# Reshaping a nanobody against a DUF4440 protein

The target is a DUF4440 domain-containing protein from the nematode Panagrolaimus. Its binding site spans several strands, with adjoining helices and loops, and mixes aromatic, aliphatic and polar side chains. All structures and outcomes here are model predictions, so experiments could tell a different story.

Target sequence: MKYFVAKDAKGLTSLYHPDAVLIHQGKWCVYGTDEILKKNEEIVNMTWDFDLEEVSTEGTGDGKFVIHKSNFTGKSDPNKKGWFAQIYMKGDDGKFLIVHDIFNM

Starting nanobody: QVQLQESGGGLVQAGGSLRLSCAASGRIPSIDAMGWYRQAPGKERELVATINFDGDPNYADSVRGRFTIARDNAKNTVYLQMNSLNPEDTAVYYCNAEIQYGFMGYSYDYWGQGTQVTVSS

Residues are numbered sequentially along each chain, without an antibody numbering scheme. Of the nanobody's three binding loops, CDR3 makes most of the starting contacts, with help from CDR1 and CDR2. Each mutant is compared with the parent sequence, meaning the best design so far. Replacements are always in the nanobody.

## CDR1, CDR3 and the target's strands

The first mutant changes Arg27 to Leu in CDR1 and Tyr108 to Phe in CDR3, and it scores below the parent sequence. Leu27 still touches the target, at Glu58 and Gly59, but lacks arginine's hydrogen bond to the backbone of target Thr60. Phe108 stays against target Leu52 and Glu54, yet without a hydroxyl it cannot bond to target Ser70 or the Glu54 backbone. Giving up polar contacts with little in return may be the cost, though neither replacement is tested alone.

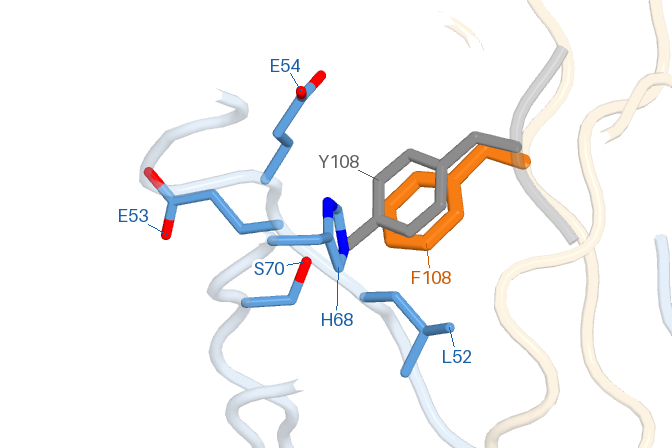
Tyr108 to Phe near target Leu52, Glu54 and Ser70, with the old side chain gray, the new one orange and target residues blue. In every panel, a dashed line is a polar contact in that particular model; a bond that most other predictions lack is treated as absent in the text.

Changing Gln100 to Met and Tyr108 to Pro, both in CDR3, puts the mutant far below the parent sequence. Gln100 ordinarily rests on target Leu15, and Tyr108 on target Leu52 and Glu54. The mutant cannot be placed reliably, so its contacts are unknown. Proline removes a broad ring and restricts the backbone, which could distort the loop.

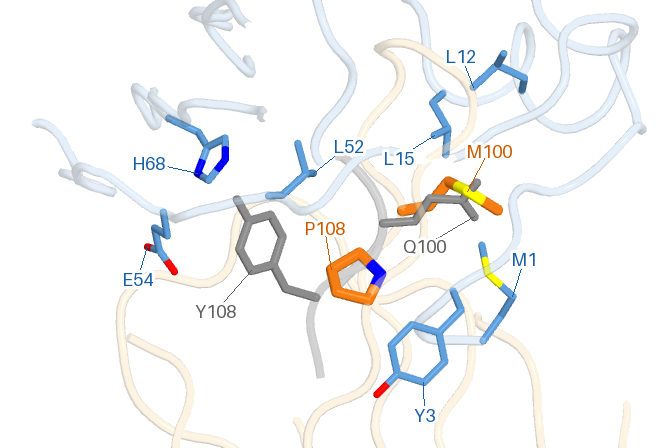
Tyr108 to Pro and Gln100 to Met, with target Leu15, Leu52 and Glu54.

With Phe103 to Gln and Tyr110 to Arg in CDR3, the design scores far below the parent sequence. Nanobody Phe103 normally sits among the target's Phe72, Phe84 and Phe103, while Tyr110 hydrogen-bonds to target Glu54. No dependable complex emerges for the mutant. A polar amide is probably a poor match for that aromatic cluster, although the arginine may contribute too.

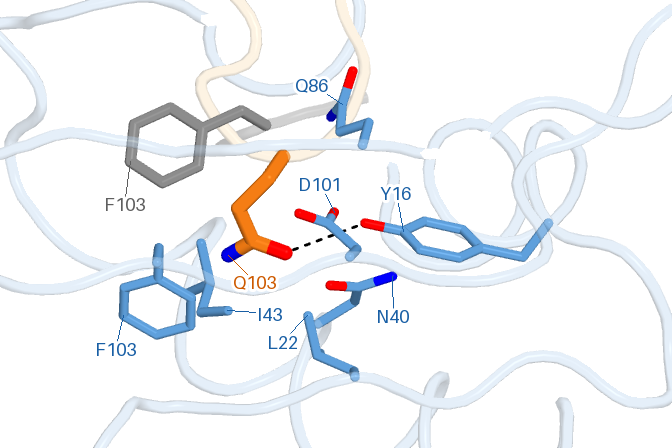
Nanobody Phe103 to Gln among target Tyr16, Leu22, Ile43 and Phe103.

Another CDR3 pair, Tyr101 to Pro and Tyr106 to Phe, scores far below the parent sequence, which remains the starting design. There, Tyr101 lies against target His68 and Tyr88, and its backbone bonds to target Gln86 and Tyr88. Tyr106 bonds to the backbone of target Phe50. The mutant's placement is uncertain, but proline has no backbone NH and phenylalanine no hydroxyl, so either could disturb these attachments.

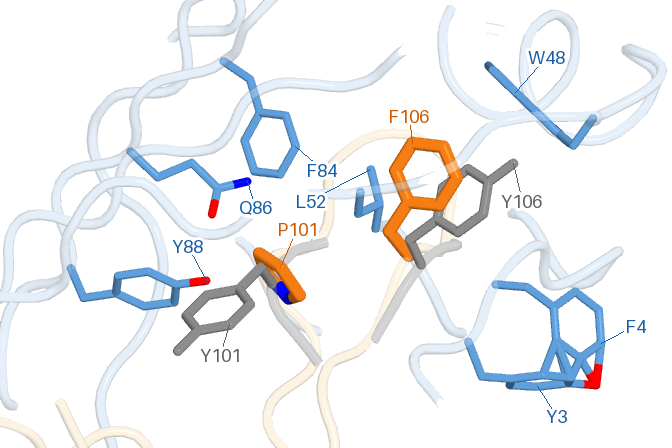
Tyr106 to Phe and Tyr101 to Pro, with target Trp48, Leu52, Gln86 and Tyr88.

## The target's N-terminal strand and the surfaces near Phe96 and Phe50

Ile28 to Tyr in CDR1, together with Asp109 to Trp in CDR3, scores above the parent sequence, and both are carried forward. Position 28 only grazes the target before and after. Asp109 has no lasting contact, whereas Trp109 lies on target Lys2 and Phe4 and forms a backbone-to-backbone hydrogen bond with Lys2. Nanobody Ser107 now pairs with the backbone of target Phe4 too, while Arg27 trades its bond to target Thr60 for more packing. The new grip on the N-terminal strand suggests that tryptophan drives the gain, though the pair is not separated.

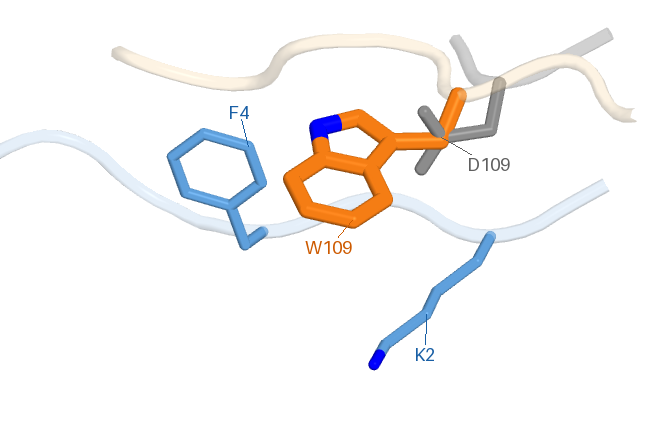
Asp109 to Trp beside target Lys2 and Phe4.

In CDR1, Tyr28 to Lys and Ser30 to Ala leave the mutant far below the new parent sequence. Lys28, like tyrosine, makes only glancing contact. Ala30 loses serine's hydrogen bond to the backbone of target Phe96, and nanobody Arg27 and Pro29 slip off target Thr57 and Val66, respectively. The missing bond may help hold the whole loop in place.

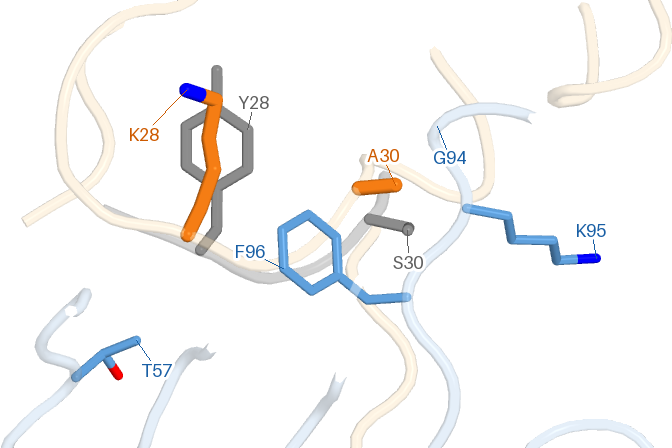
Ser30 to Ala and Tyr28 to Lys near target Thr57, Lys95 and Phe96.

The single CDR3 replacement Met104 to Arg scores about level with the parent sequence, so methionine stays. Arginine keeps the contacts with target Ile43 and Phe50 but gives up those with target Trp48, Phe103 and Met105. Next door, nanobody Phe103 leaves target Phe103 and gains target Leu52. Arginine's long hydrocarbon stem may stand in adequately for methionine.

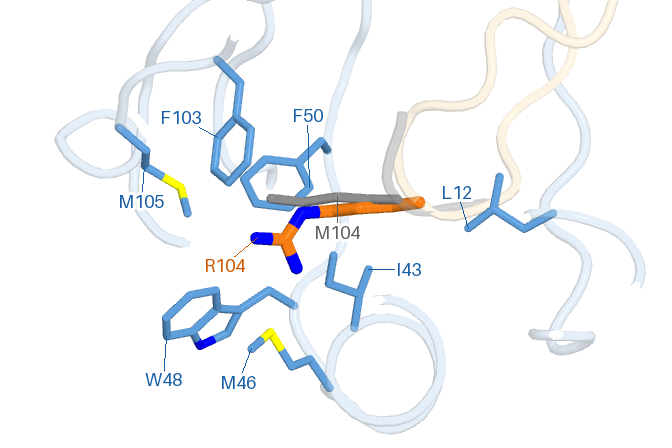
Met104 to Arg among target Ile43, Trp48, Phe50 and Phe103.

Ser107 to Gly, also alone in CDR3, scores above the parent sequence and is kept. Both residues pair with the backbone of target Phe4, so the differences lie elsewhere. Nanobody Gln100 gains contact with target Phe4, Trp109 reaches target Met1, and framework Trp111 bonds to that methionine's backbone, although Tyr101 loses its bond to target Tyr88. Glycine's small size and flexibility probably let CDR3 settle more closely along the strand.

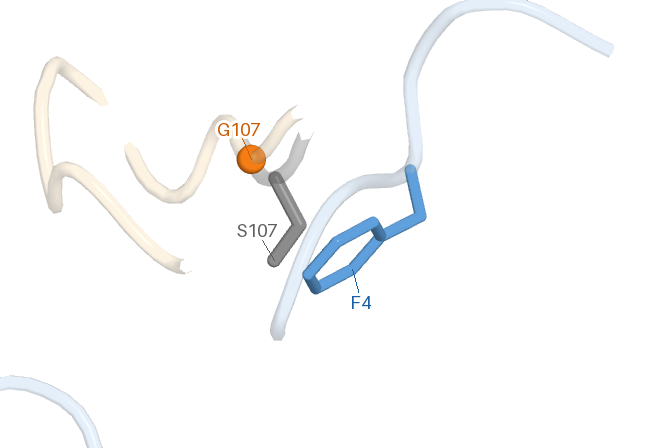
Ser107 to Gly beside target Phe4.

## The CDR1 contact patch and the middle of CDR3

A mutant carrying Pro29 to Gly and Ser30 to Trp in CDR1, plus Gly102 to Tyr in CDR3, scores far below the parent sequence. Gly29 loses proline's packing against target Val66, Tyr88 and Phe96. Trp30 covers target Lys95 and Phe96 but makes no bond to the Phe96 backbone. Tyr102 meets target Leu15 and takes over Tyr101's backbone bond to target Gln86. These additions, and a new salt bridge from nanobody Asp54 to target Lys95, apparently cannot offset the losses.

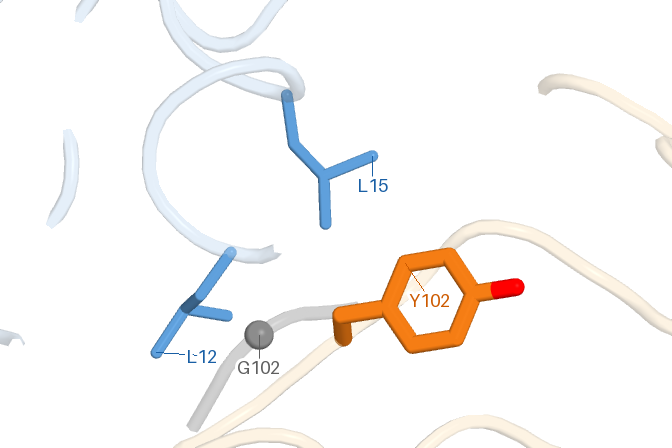
Gly102 to Tyr near target Leu12 and Leu15.

Arg27 to Thr and Ser30 to Glu lift the design above the parent sequence, and both CDR1 replacements are retained. Thr27 stays on target Thr57 and Glu58 but no longer reaches Gly59. Glu30 preserves the bond to the backbone of target Phe96 and lies against both that residue and target Lys95, while nanobody Pro29 and Phe53 lose their contacts with those two. An acidic side chain beside lysine is plausibly favorable, although no salt bridge is seen.

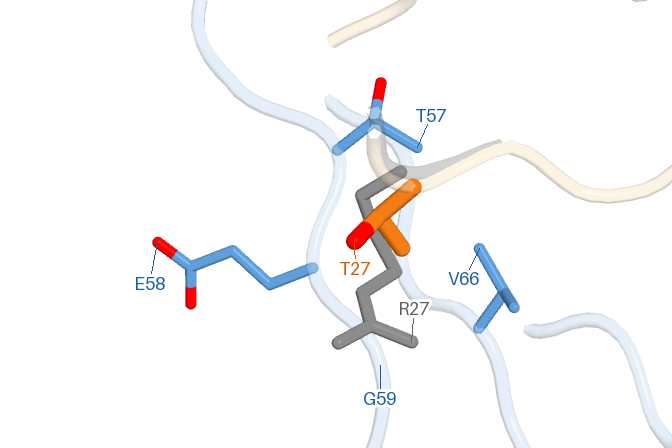
Arg27 to Thr alongside target Thr57, Glu58 and Gly59.

Combining Pro29 to Tyr in CDR1 with Ile99 to Arg and Gly102 to Ala in CDR3 gives a mutant that scores below the parent sequence. Tyr29 adds target Thr57 and Phe96 to proline's contacts, Ala102 reaches target Tyr16, and position 99 remains peripheral. However, Tyr28 takes Thr27's place on target Thr57 and Glu58, and nanobody Tyr101 comes off target Tyr88. The added bulk may be rearranging neighbors that already fit.

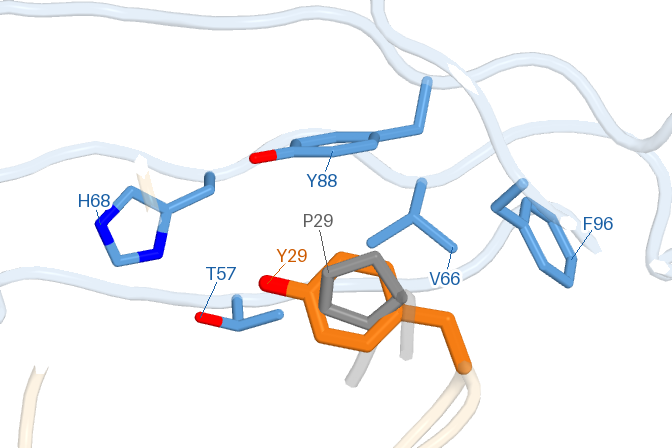
Pro29 to Tyr among target Thr57, Val66, Tyr88 and Phe96.

The mutant with Thr27 to Ser in CDR1 and Tyr106 to Leu and Tyr108 to Glu in CDR3 scores above the parent sequence and succeeds it. Ser27 exchanges threonine's packing for a hydrogen bond to the backbone of target Thr57. Tyr106 touches target Tyr3, Val5, Phe50 and Leu52, whereas Leu106 sits among target Trp48, Phe50, Phe72 and Phe84, an aromatic pocket that should suit a branched hydrophobic side chain. Position 108 moves from target Leu52 and Glu54 to target Tyr3. Both tyrosines' hydrogen bonds disappear, so they are dispensable in this arrangement, but no single replacement can claim the gain.

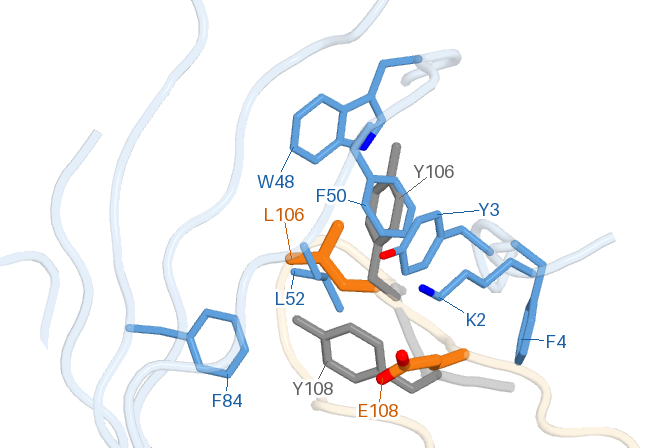
Tyr106 to Leu and Tyr108 to Glu, with target Tyr3, Trp48, Phe50 and Phe84.

On its own, Tyr28 to Ser in CDR1 scores far below the parent sequence. The tyrosine merely brushes target Thr57 and Val66, yet the mutant has no trustworthy predicted placement. Direct contacts do not explain this. A large hydrophobic residue here may support the loop's own shape.

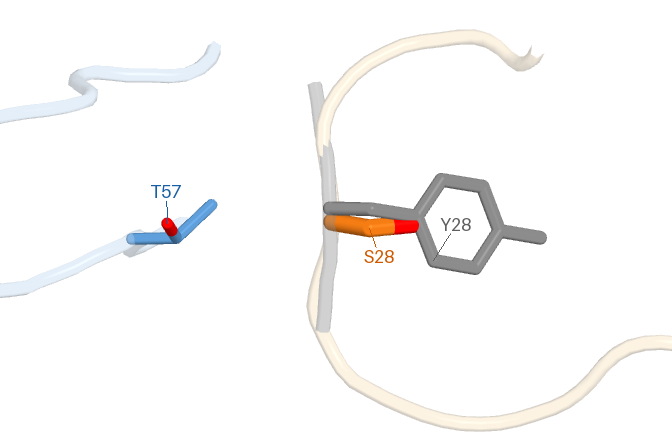
Tyr28 to Ser near target Thr57, with the mutant laid onto the pose of the parent sequence.

## CDR3 and its neighboring loops across the site

Replacing only Tyr101 to Met in CDR3 drops the design far below the parent sequence. The tyrosine by now lies against target Leu52, His68 and Phe84. Methionine retains just His68, along with the backbone bond to target Gln86. The nanobody shifts, and Ser27 loses its bond to target Thr57. A flexible chain seems unable to seat the loop as the broad, rigid ring does.

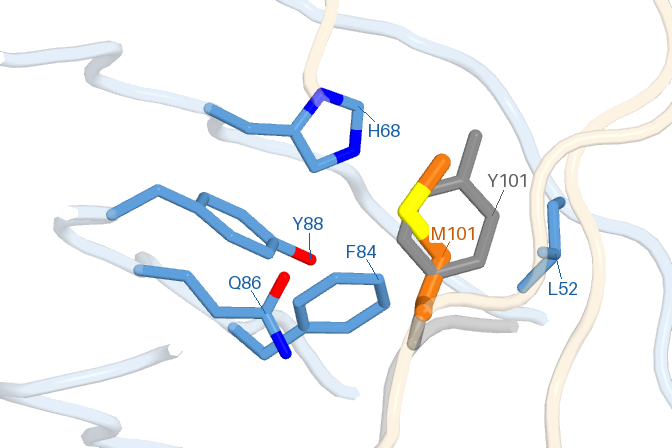
Tyr101 to Met among target Leu52, His68, Phe84 and Gln86.

Ile99 to Phe, Tyr101 to Leu and Gly107 to Tyr, all in CDR3, together score far below the parent sequence. Ile99 only skims target Phe4, but the other replacements remove the ring against target His68 and add bulk where glycine pairs with the Phe4 backbone. Either could be harmful, although the mutant's complex is too uncertain to show how.

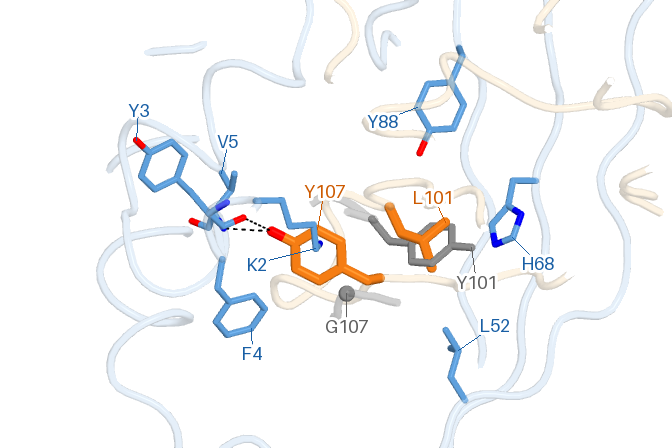
Tyr101 to Leu and Gly107 to Tyr, with target Phe4, Leu52, His68 and Tyr88.

When Phe53 to Tyr in CDR2 accompanies Gly105 to Glu and Gly107 to Asp in CDR3, the mutant scores far below the parent sequence. The two glycines pair with the backbones of target Ala6 and Phe4, and both pairings vanish as the nanobody shifts. Glu105 instead bonds to the backbone of target Lys2, Tyr3 and Phe4, while Asp107 makes little contact and Tyr53 hardly reaches target Lys95. The new bonds appear to be a poor substitute for close backbone pairing.

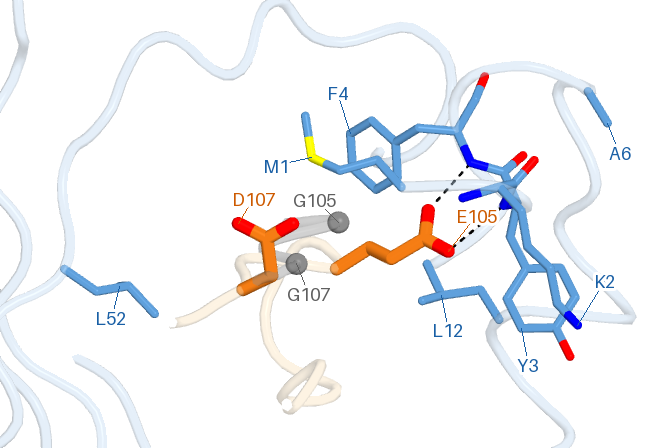
Gly105 to Glu and Gly107 to Asp along target Lys2, Tyr3, Phe4 and Ala6.

Phe53 to Tyr in CDR2, this time with Tyr101 to Pro and Gly107 to Ser in CDR3, also scores far below the parent sequence. The original residues contact target Lys95, His68 and Phe4, respectively, and the mutant gives no reliable structure for comparison. It removes the ring at 101 and reverses the favorable glycine replacement, both plausible causes.

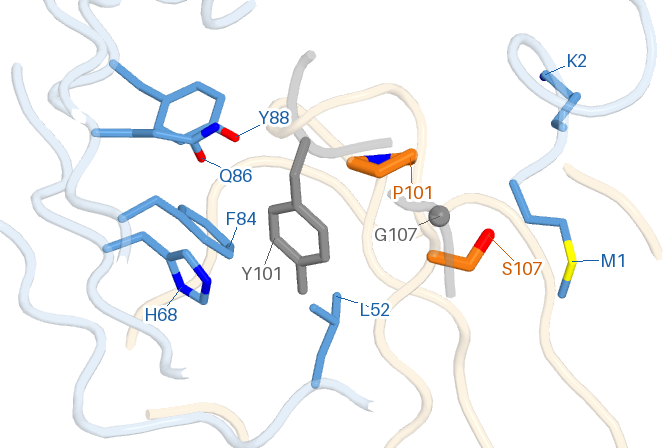
Tyr101 to Pro and Gly107 to Ser, with target Lys2, Leu52, His68 and Gln86.

Pro29 to Trp in CDR1, with Gln100 to Glu and Trp109 to Phe in CDR3, scores far below the parent sequence. Trp29 extends beyond target His68 and Tyr88 to Thr57, Val66 and Phe96. Glu100 leaves target Phe4 and forms a salt bridge with target Lys7, and nanobody Asp54 forms another with target Lys95. Phe109 keeps its bond to target Lys2, but both it and Trp111 lose target Met1, and nanobody Phe103 loses target Trp28 and Asn40. These CDR3 losses may outweigh the added packing and charge pairs.

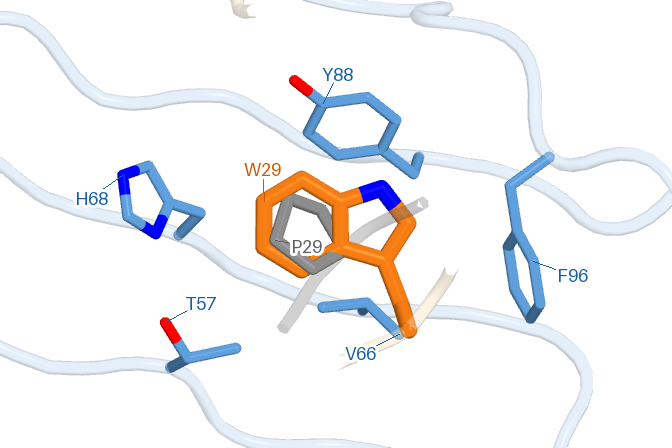
Pro29 to Trp among target Thr57, Val66, His68, Tyr88 and Phe96.

## The whole interface

The best design scores far above the starting nanobody. It carries Arg27 to Ser, Ile28 to Tyr, Ser30 to Glu, Tyr106 to Leu, Ser107 to Gly, Tyr108 to Glu and Asp109 to Trp.

Final nanobody: QVQLQESGGGLVQAGGSLRLSCAASGSYPEIDAMGWYRQAPGKERELVATINFDGDPNYADSVRGRFTIARDNAKNTVYLQMNSLNPEDTAVYYCNAEIQYGFMGLGEWYWGQGTQVTVSS

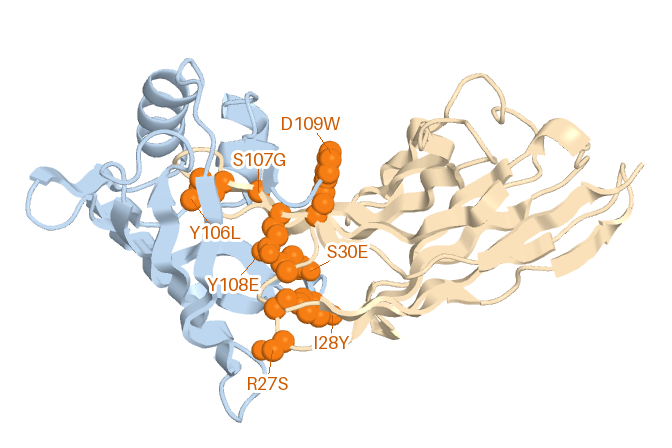
The final complex, with the target pale blue, the nanobody pale orange and side chains that differ from the start as orange spheres.

The predictions favor a CDR3 that runs along the target's N-terminal strand, with Gly105, Gly107 and Trp109 pairing with the backbones of target Ala6, Phe4 and Lys2. They also favor hydrophobic side chains across the site: Tyr101 against target Leu52, His68 and Phe84, nanobody Phe103 among target Leu22, Trp28 and Ile43, and Leu106 in the aromatic pocket. Position 104 accepts methionine or arginine, and 108 need not be aromatic.

In CDR1, the favored pattern is a small polar residue at 27, a large hydrophobic one at 28, compact proline at 29, and a residue at 30 that bonds to the backbone of target Phe96. Single replacements support Tyr28, Tyr101 and Gly107 most directly, while the other preferences rest on combined changes.

For predicted affinity, the changes to avoid are removing the ring at 101, shrinking 28 to serine, and adding proline at 101 or 108 or bulk at 105 or 107. Extra packing and salt bridges do not rescue the mutants in which these established contacts give way.